Mutating a nanobody against the sulfur carrier protein ThiS

The nanobody covers a patch of bacterial ThiS where a strand lies beside a helix. The patch offers exposed backbone, a cluster of leucine and valine side chains, and several glutamates and arginines. Every structure and binding outcome described here is computed, not measured.

Target sequence: MPTPLGRQCETMKVIIRNPRRQELEVHGRRRVADLLRELGLNPESHVVIRGDDLLTSDEWLQETDTVEVVSAISGGQG

Starting binder, numbered sequentially rather than by an antibody scheme: AVQLQASGGGFVQPGGSLRLSCAASGFTSSIKGMGWFRQAPGKEREFVSAIGGSGGSIYYADSVKGRFTISRDNSKNTVYLQMNSLRAEDTATYYCAANTRSGLVETSTYTYWGQGTQVTVSS

Co-folded model of the target and the binder:
Amino acid sequence: MPTPLGRQCETMKVIIRNPRRQELEVHGRRRVADLLRELGLNPESHVVIRGDDLLTSDEWLQETDTVEVVSAISGGQG
Amino acid sequence: AVQLQASGGGFVQPGGSLRLSCAASGFTSSIKGMGWFRQAPGKEREFVSAIGGSGGSIYYADSVKGRFTISRDNSKNTVYLQMNSLRAEDTATYYCAANTRSGLVETSTYTYWGQGTQVTVSS
Repeated sequence: MPTPLGRQCETMKVIIRNPRRQELEVHGRRRVADLLRELGLNPESHVVIRGDDLLTSDEWLQETDTVEVVSAISGGQG
Repeated sequence: AVQLQASGGGFVQPGGSLRLSCAASGFTSSIKGMGWFRQAPGKEREFVSAIGGSGGSIYYADSVKGRFTISRDNSKNTVYLQMNSLRAEDTATYYCAANTRSGLVETSTYTYWGQGTQVTVSS
């Protein structure tokens, strides 16, 4: 677990595109599946992108990441 | 009876501070998350902040990051929202909500809602 010493600069940014753009500051490290569950989104119908990478549900998100959550079904809602 | 009692709203000048409290009572299942939403006249209710289970999962809307701080006193089932550097656009009715399930951000995941407390930021 890559835990730096300072916590003041380590907050994850999560961008949700659907149904409307929403940006969140998220504290605490978790897996992709846990993020989606906490957002109330079905991991079967949503994907998480870090930069150009489509992440799998078991990958860890770090507190320094910026990720985008998109519906796998265009125009769908959670 | 299940109740969420929100308090701490008021009238404040821009740049000022308020601290909202939300006390939960009457729950028979453990509270998995508590959060704050706000609604200005003519607008949909929007997410502000939430804190989960043991306090390890904290979420803020981007519009309030760095200005608002959520915290929870698990011994009292009470959540607090410290609001600093308040702006006119923060004016709204603030609603606390609680969930006995795991969702923290969407209104549809919250089962229990308080009556709201008015926050007015105006010079």

Binder Ile58, Tyr60 and Asp62 pair their backbones with target His27, Glu25 and Glu23 along the strand, while CDR2 and CDR3 meet the helix around target Glu38. Each round is compared with the template, the best design so far.

Round 1. Is Leu104→Phe a gain, a loss or a wash?

Prediction: A gain, and Phe104 enters the template. Both residues at this CDR3 position rest against target Glu38 and share a backbone hydrogen bond with it. The unchanged contacts do not explain the gain, though a flat ring may cover the glutamate's carbon chain better.

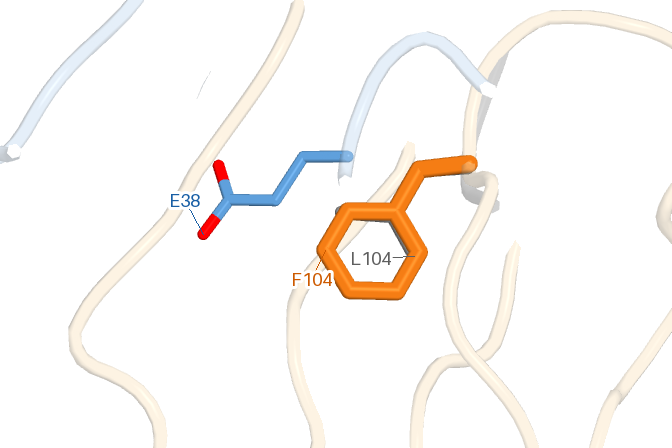
Leu104→Phe beside target Glu38, with the old side chain gray, the new one orange and the target blue. Dashes in these pictures mark polar contacts in a single prediction; the text goes by what most predictions agree on, which may be fewer bonds.

Round 2. Should I prioritize Ser102→Gln with Phe104→Lys when choosing binders to make?

Prediction: No, expected binding falls sharply. In the template, these CDR3 residues lie against target Arg37 and Glu38 respectively; the variant cannot be placed reliably. Lysine near Arg37 may be repelled, but either mutation could be responsible.

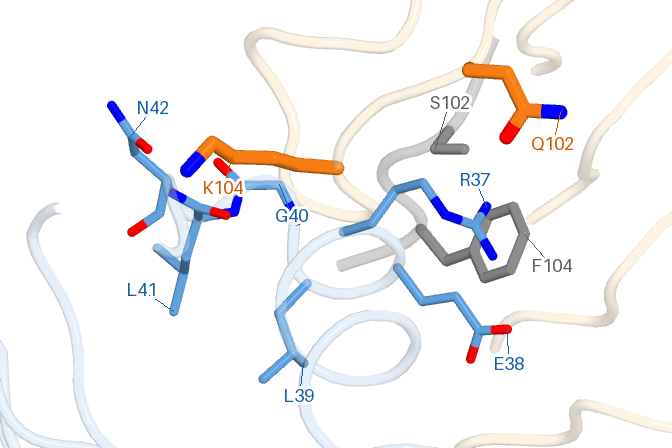
Ser102→Gln and Phe104→Lys, overlaid on the template pose near target Arg37 to Asn42.

Round 3. Does Phe104→Met strengthen binding?

Prediction: No, modelled binding gets weaker. Methionine keeps both interactions with target Glu38, but its flexible chain may fit less firmly than a ring. Elsewhere, binder Lys65 comes near target Lys13, bringing two positive charges together.

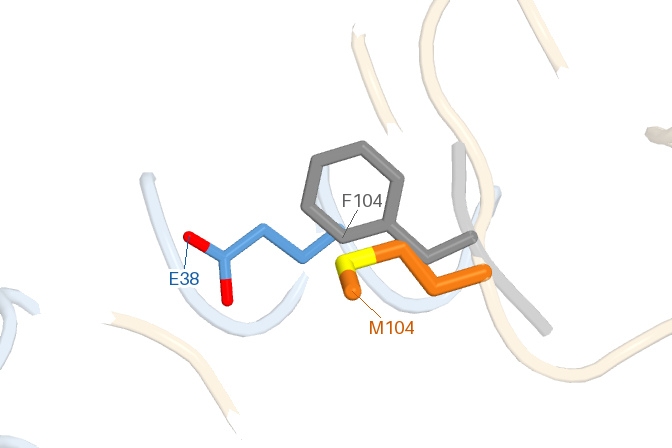
Phe104→Met beside target Glu38.

Round 4. A quick check on Ile58→Arg: gain, loss or wash?

Prediction: Loss. This CDR2 position keeps its backbone bond and packing with target His27, while binder Val105 loses touch with target Leu39. Isoleucine's preference for strand geometry may help hold the binder in place, although the local contacts show no cause.

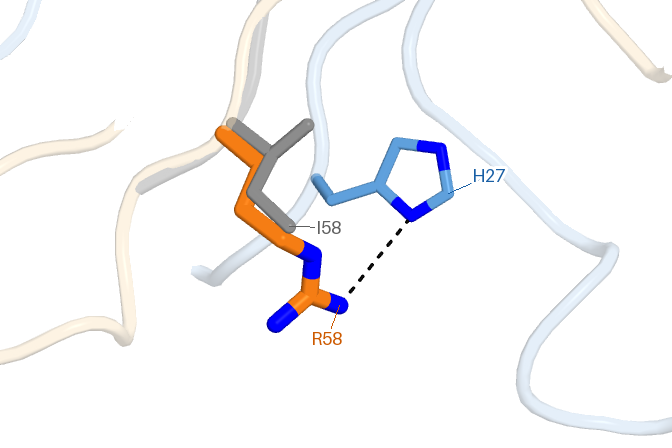
Ile58→Arg next to target His27.

Round 5. Should Phe104→Arg be a priority?

Prediction: No, computed binding drops steeply. Where phenylalanine sits against target Glu38, arginine yields no dependable pose. A nearby acid does not guarantee a salt bridge, and the position seems to need nonpolar packing more than an opposite charge.

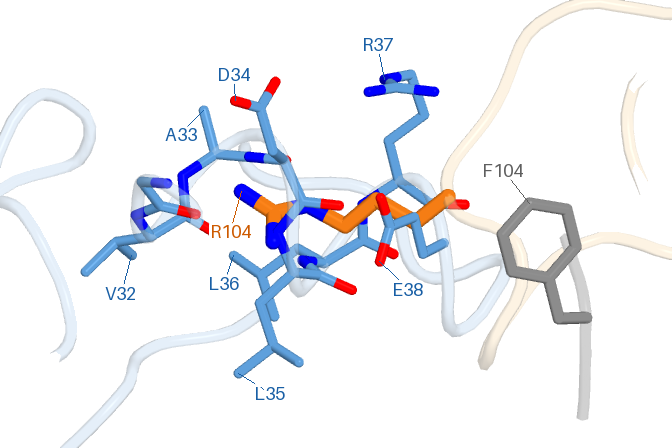
Phe104→Arg, overlaid on the template pose beside target Arg31 to Glu38.

Round 6. Do Ser57→Asp and Gly103→Asp together strengthen binding?

Prediction: No, binding is expected to be far weaker. In the template, Ser57 hydrogen-bonds to target Arg30 and Glu38, and the Gly103 backbone bonds to that of target Arg37. The variant's placement is uncertain. Two new acids near Glu38 plausibly cause repulsion, but their effects cannot be separated.

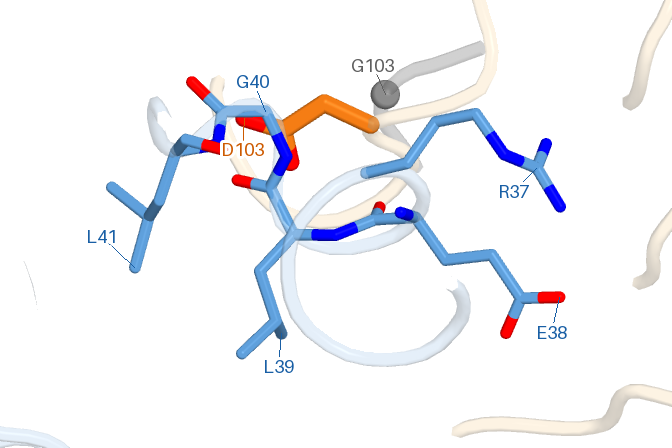
Gly103→Asp, superimposed on the template pose near target Arg37 to Leu41.

Round 7. Gain, loss or wash for Ser57→Pro?

Prediction: Loss. The hydrogen bonds from this CDR2 serine to target Arg30 and Glu38 give way to simple contact with Glu38. Proline lacks a hydroxyl that can both donate and accept, which probably matters between two oppositely charged partners.

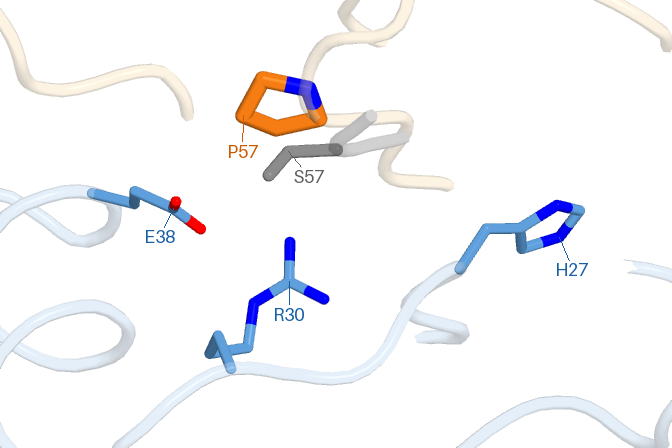
Ser57→Pro among target His27, Arg30 and Glu38.

Round 8. Should I prioritize Gly56→Thr with Ser102→Trp?

Prediction: Yes, modelled binding rises, and both join the template. Position 56 in CDR2 only grazes target His27, Gly28 and Arg30, before and after. Trp102 spans target Arg37 and Glu38, where serine reaches only Arg37, and the backbone bond of binder Gly103 moves from Arg37 to Glu38. The broader cover may help, but the pair shares the credit.

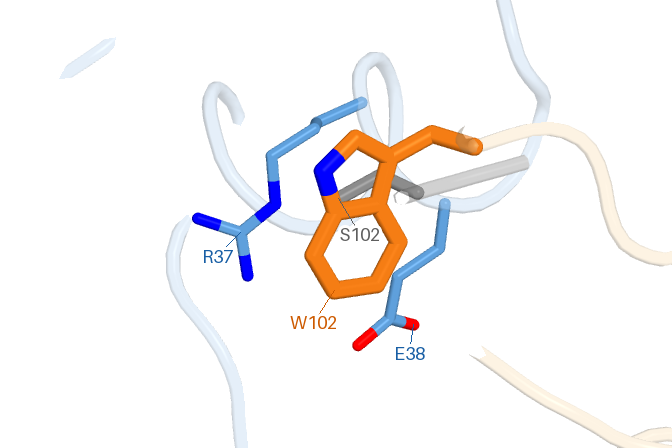
Ser102→Trp beside target Arg37 and Glu38.

Round 9. Does combining Tyr59→Leu with Phe104→Glu strengthen binding?

Prediction: No, computed binding is much weaker. Tyr59 in CDR2 nestles against target Val26, Leu35, Glu38 and Leu39 and hydrogen-bonds to Glu38, which Phe104 also touches. The variant removes both rings, adds an acid and has no trustworthy pose. Either mutation could do the damage.

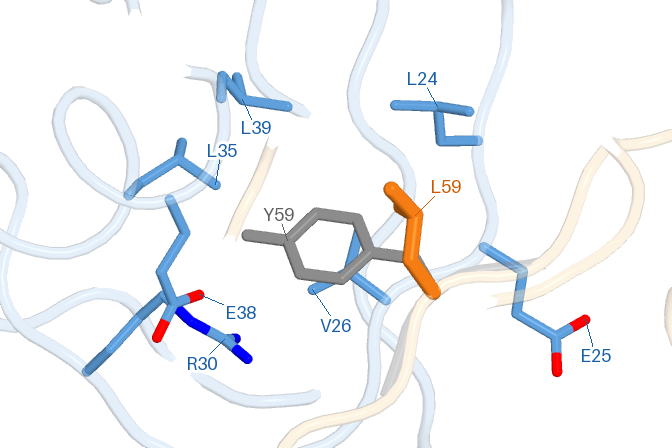
Tyr59→Leu, overlaid on the template pose near target Val26, Leu35, Glu38 and Leu39.

Round 10. Is Trp102→Pro a gain, a loss or a wash?

Prediction: A loss. Proline still touches target Arg37 but not Glu38, and binder Gly103 loses its backbone bond to Glu38. The small ring covers less of the helix and may also constrain CDR3 awkwardly.

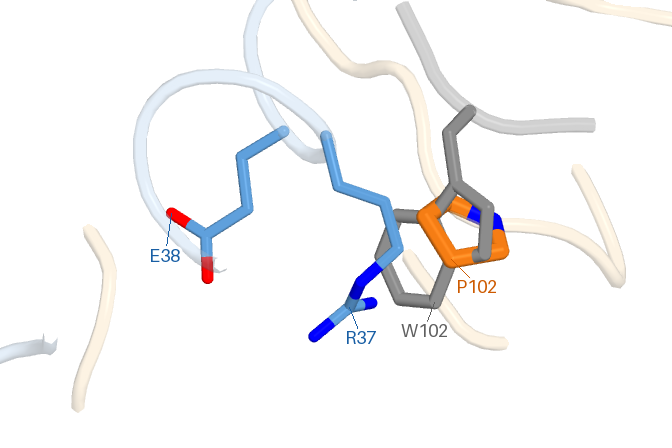
Trp102→Pro with target Arg37 and Glu38.

Round 11. Does Glu106→Gln deserve priority?

Prediction: Yes, expected binding rises, and the template takes Gln106. This CDR3 residue trades a salt bridge with target Arg20 for a hydrogen bond to the backbone of target Leu39. An amide can donate to a backbone carbonyl, as a carboxylate cannot, and it sheds water more easily. These advantages may outweigh the lost charge pair.

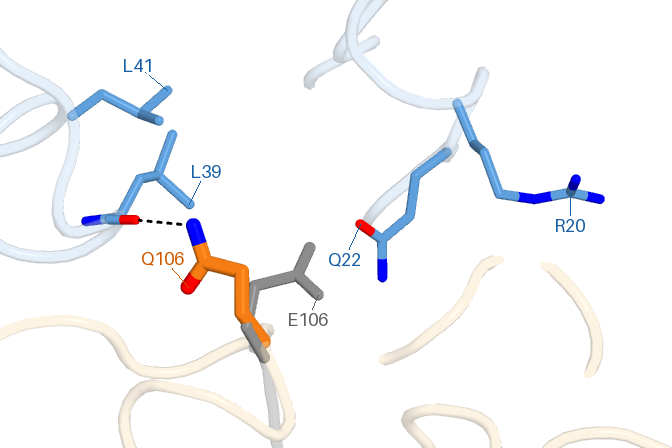
Glu106→Gln among target Arg20, Gln22, Leu39 and Leu41.

Round 12. Does Phe104→Ile strengthen binding?

Prediction: No, modelled binding gets far weaker. The backbone bond to target Glu38 survives but the packing disappears, and a new salt bridge from binder Glu44 to target Arg20 does not compensate. Isoleucine is short and branches near the backbone, suggesting that reach and shape matter alongside hydrophobicity.

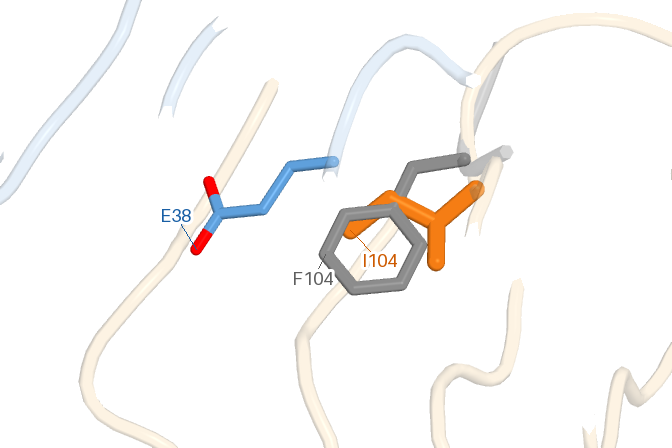
Phe104→Ile next to target Glu38.

Round 13. A quick check on Ile58→Leu with Gly103→Leu: gain, loss or wash?

Prediction: A large loss. The template residues make backbone bonds to target His27 and Glu38 respectively, whereas the variant has no reliable placement. Leucine might crowd the glycine's space or loosen the strand pairing; this round cannot say which.

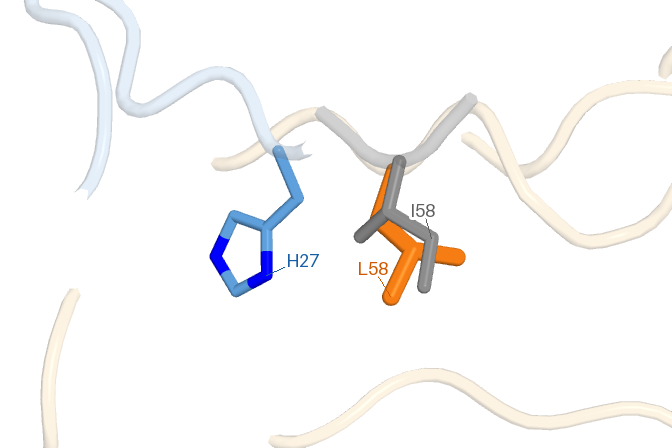
Ile58→Leu beside target His27.

Round 14. Should I prioritize Thr56→Gln with Tyr59→Asp?

Prediction: No, computed binding falls a long way. No convincing pose emerges. Thr56 merely brushes target His27 and Gly28, while Tyr59 sits in the nonpolar cluster beside target Glu38. An acid looks poorly suited there, although its effect is not isolated.

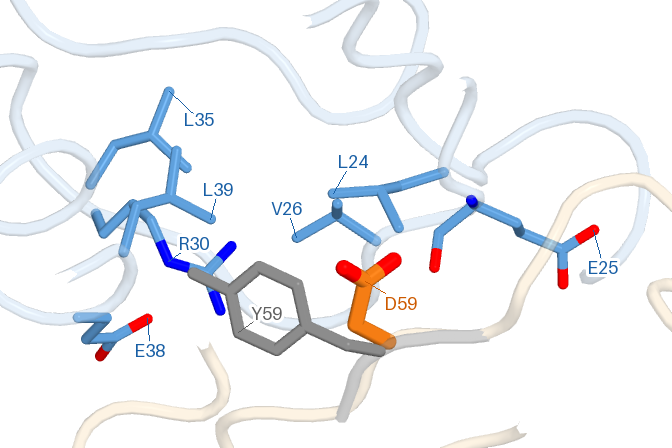
Tyr59→Asp, superimposed on the template pose near target Val26, Leu35, Glu38 and Leu39.

Round 15. Does Trp102→His strengthen binding?

Prediction: No, expected binding weakens. Histidine stays against target Arg37 and adds a hydrogen bond to it, but no longer covers Glu38. The backbone bond of binder Gly103 slips back from Glu38 to Arg37. Broad coverage appears more valuable than the extra polar contact.

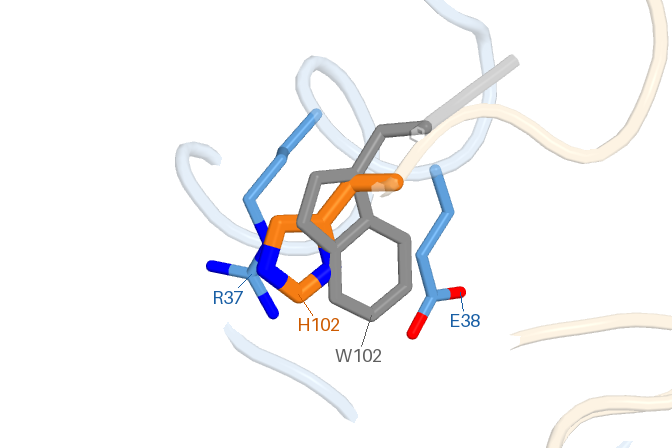
Trp102→His beside target Arg37 and Glu38.

Round 16. Gain, loss or wash for Ser57→Val?

Prediction: A large loss. Valine gives up the hydrogen bonds to target Arg30 and Glu38 and leans on target Val26 as the binder shifts. The strand pairing slides: binder Thr56 now bonds to target His27, and binder Ile58 to target Glu25. Framework Phe47 of the binder also leaves target Leu24. Serine may therefore help set the register.

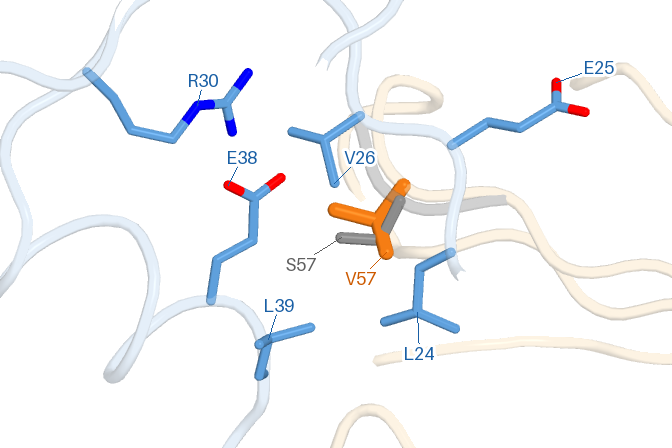
Ser57→Val near target Val26, Arg30 and Glu38, with the template overlaid on the variant's pose.

Round 17. Should Tyr59→Met be a priority?

Prediction: No, modelled binding falls. Methionine still meets target Val26, Glu38 and Leu39, but loses Leu35 and the hydrogen bond to Glu38. Binder Ser57 and Val105 also part from target Arg30 and Leu39 respectively, suggesting that tyrosine supports the surrounding contacts.

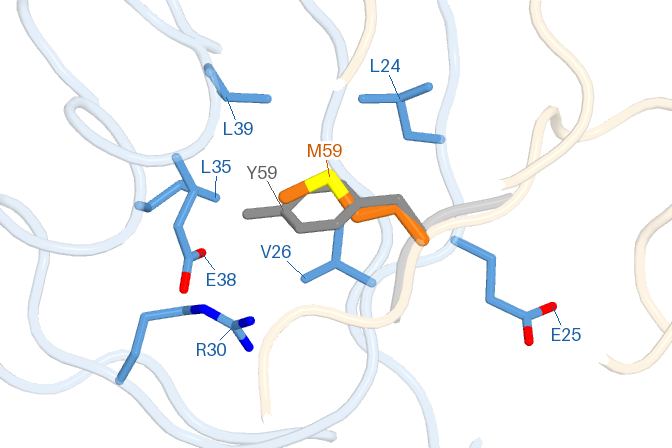
Tyr59→Met among target Val26, Arg30, Leu35, Glu38 and Leu39.

Round 18. Do Gly103→Ala and Phe104→Tyr together strengthen binding?

Prediction: No, computed binding gets weaker. Tyr104 keeps phenylalanine's contacts with target Glu38, but Ala103 loses its backbone bond and only skims the surface. Binder Trp102 gains a backbone bond to Glu38 while ceasing to pack against it. The added methyl or hydroxyl may reposition the loop.

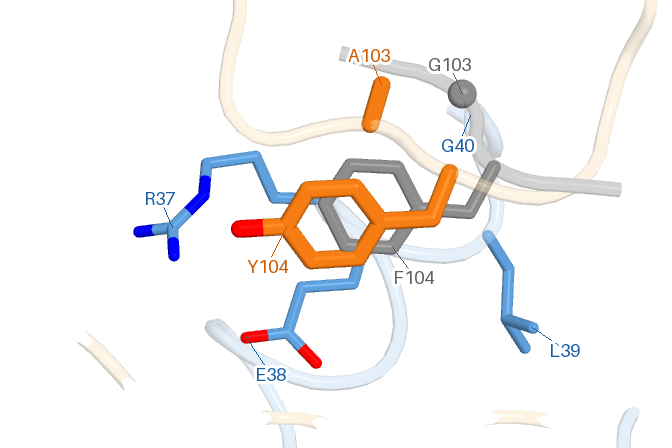
Gly103→Ala and Phe104→Tyr beside target Arg37 to Gly40.

The best design overall is the template from round 11, carrying Gly56→Thr, Ser102→Trp, Leu104→Phe and Glu106→Gln. It is predicted to bind far better than the start, with a confidently modelled interface.

Final binder: AVQLQASGGGFVQPGGSLRLSCAASGFTSSIKGMGWFRQAPGKEREFVSAIGGSGTSIYYADSVKGRFTISRDNSKNTVYLQMNSLRAEDTATYYCAANTRWGFVQTSTYTYWGQGTQVTVSS

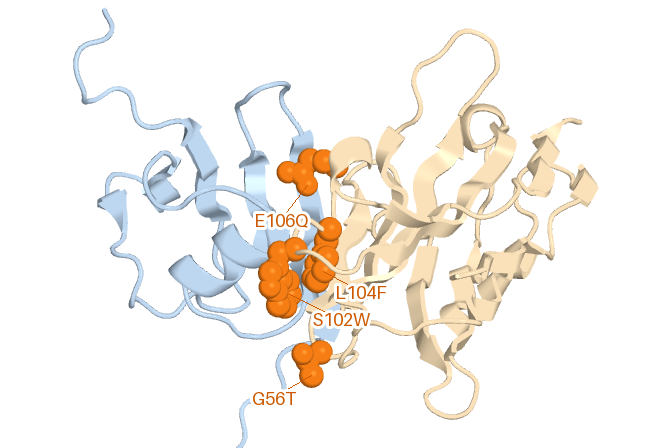
The final complex, with ThiS pale blue, the binder pale orange and side chains that differ from the start as orange spheres.

The predictions favor a binder that pairs with the target strand through positions 58, 60 and 62 and surrounds target Glu38. In CDR2, they favor a small hydroxyl side chain at 57, isoleucine over arginine at 58, and tyrosine at 59 for both packing and hydrogen bonding. In CDR3, they favor broad aromatic rings, tryptophan at 102 and phenylalanine at 104, and a neutral amide at 106. Glycine is the cautious choice at 103, although its replacements appear only in double mutants. The changes to avoid are new charges around target Glu38, nonpolar residues at 57, smaller rings at 102, and giving up the aromatic ring at 59 or 104.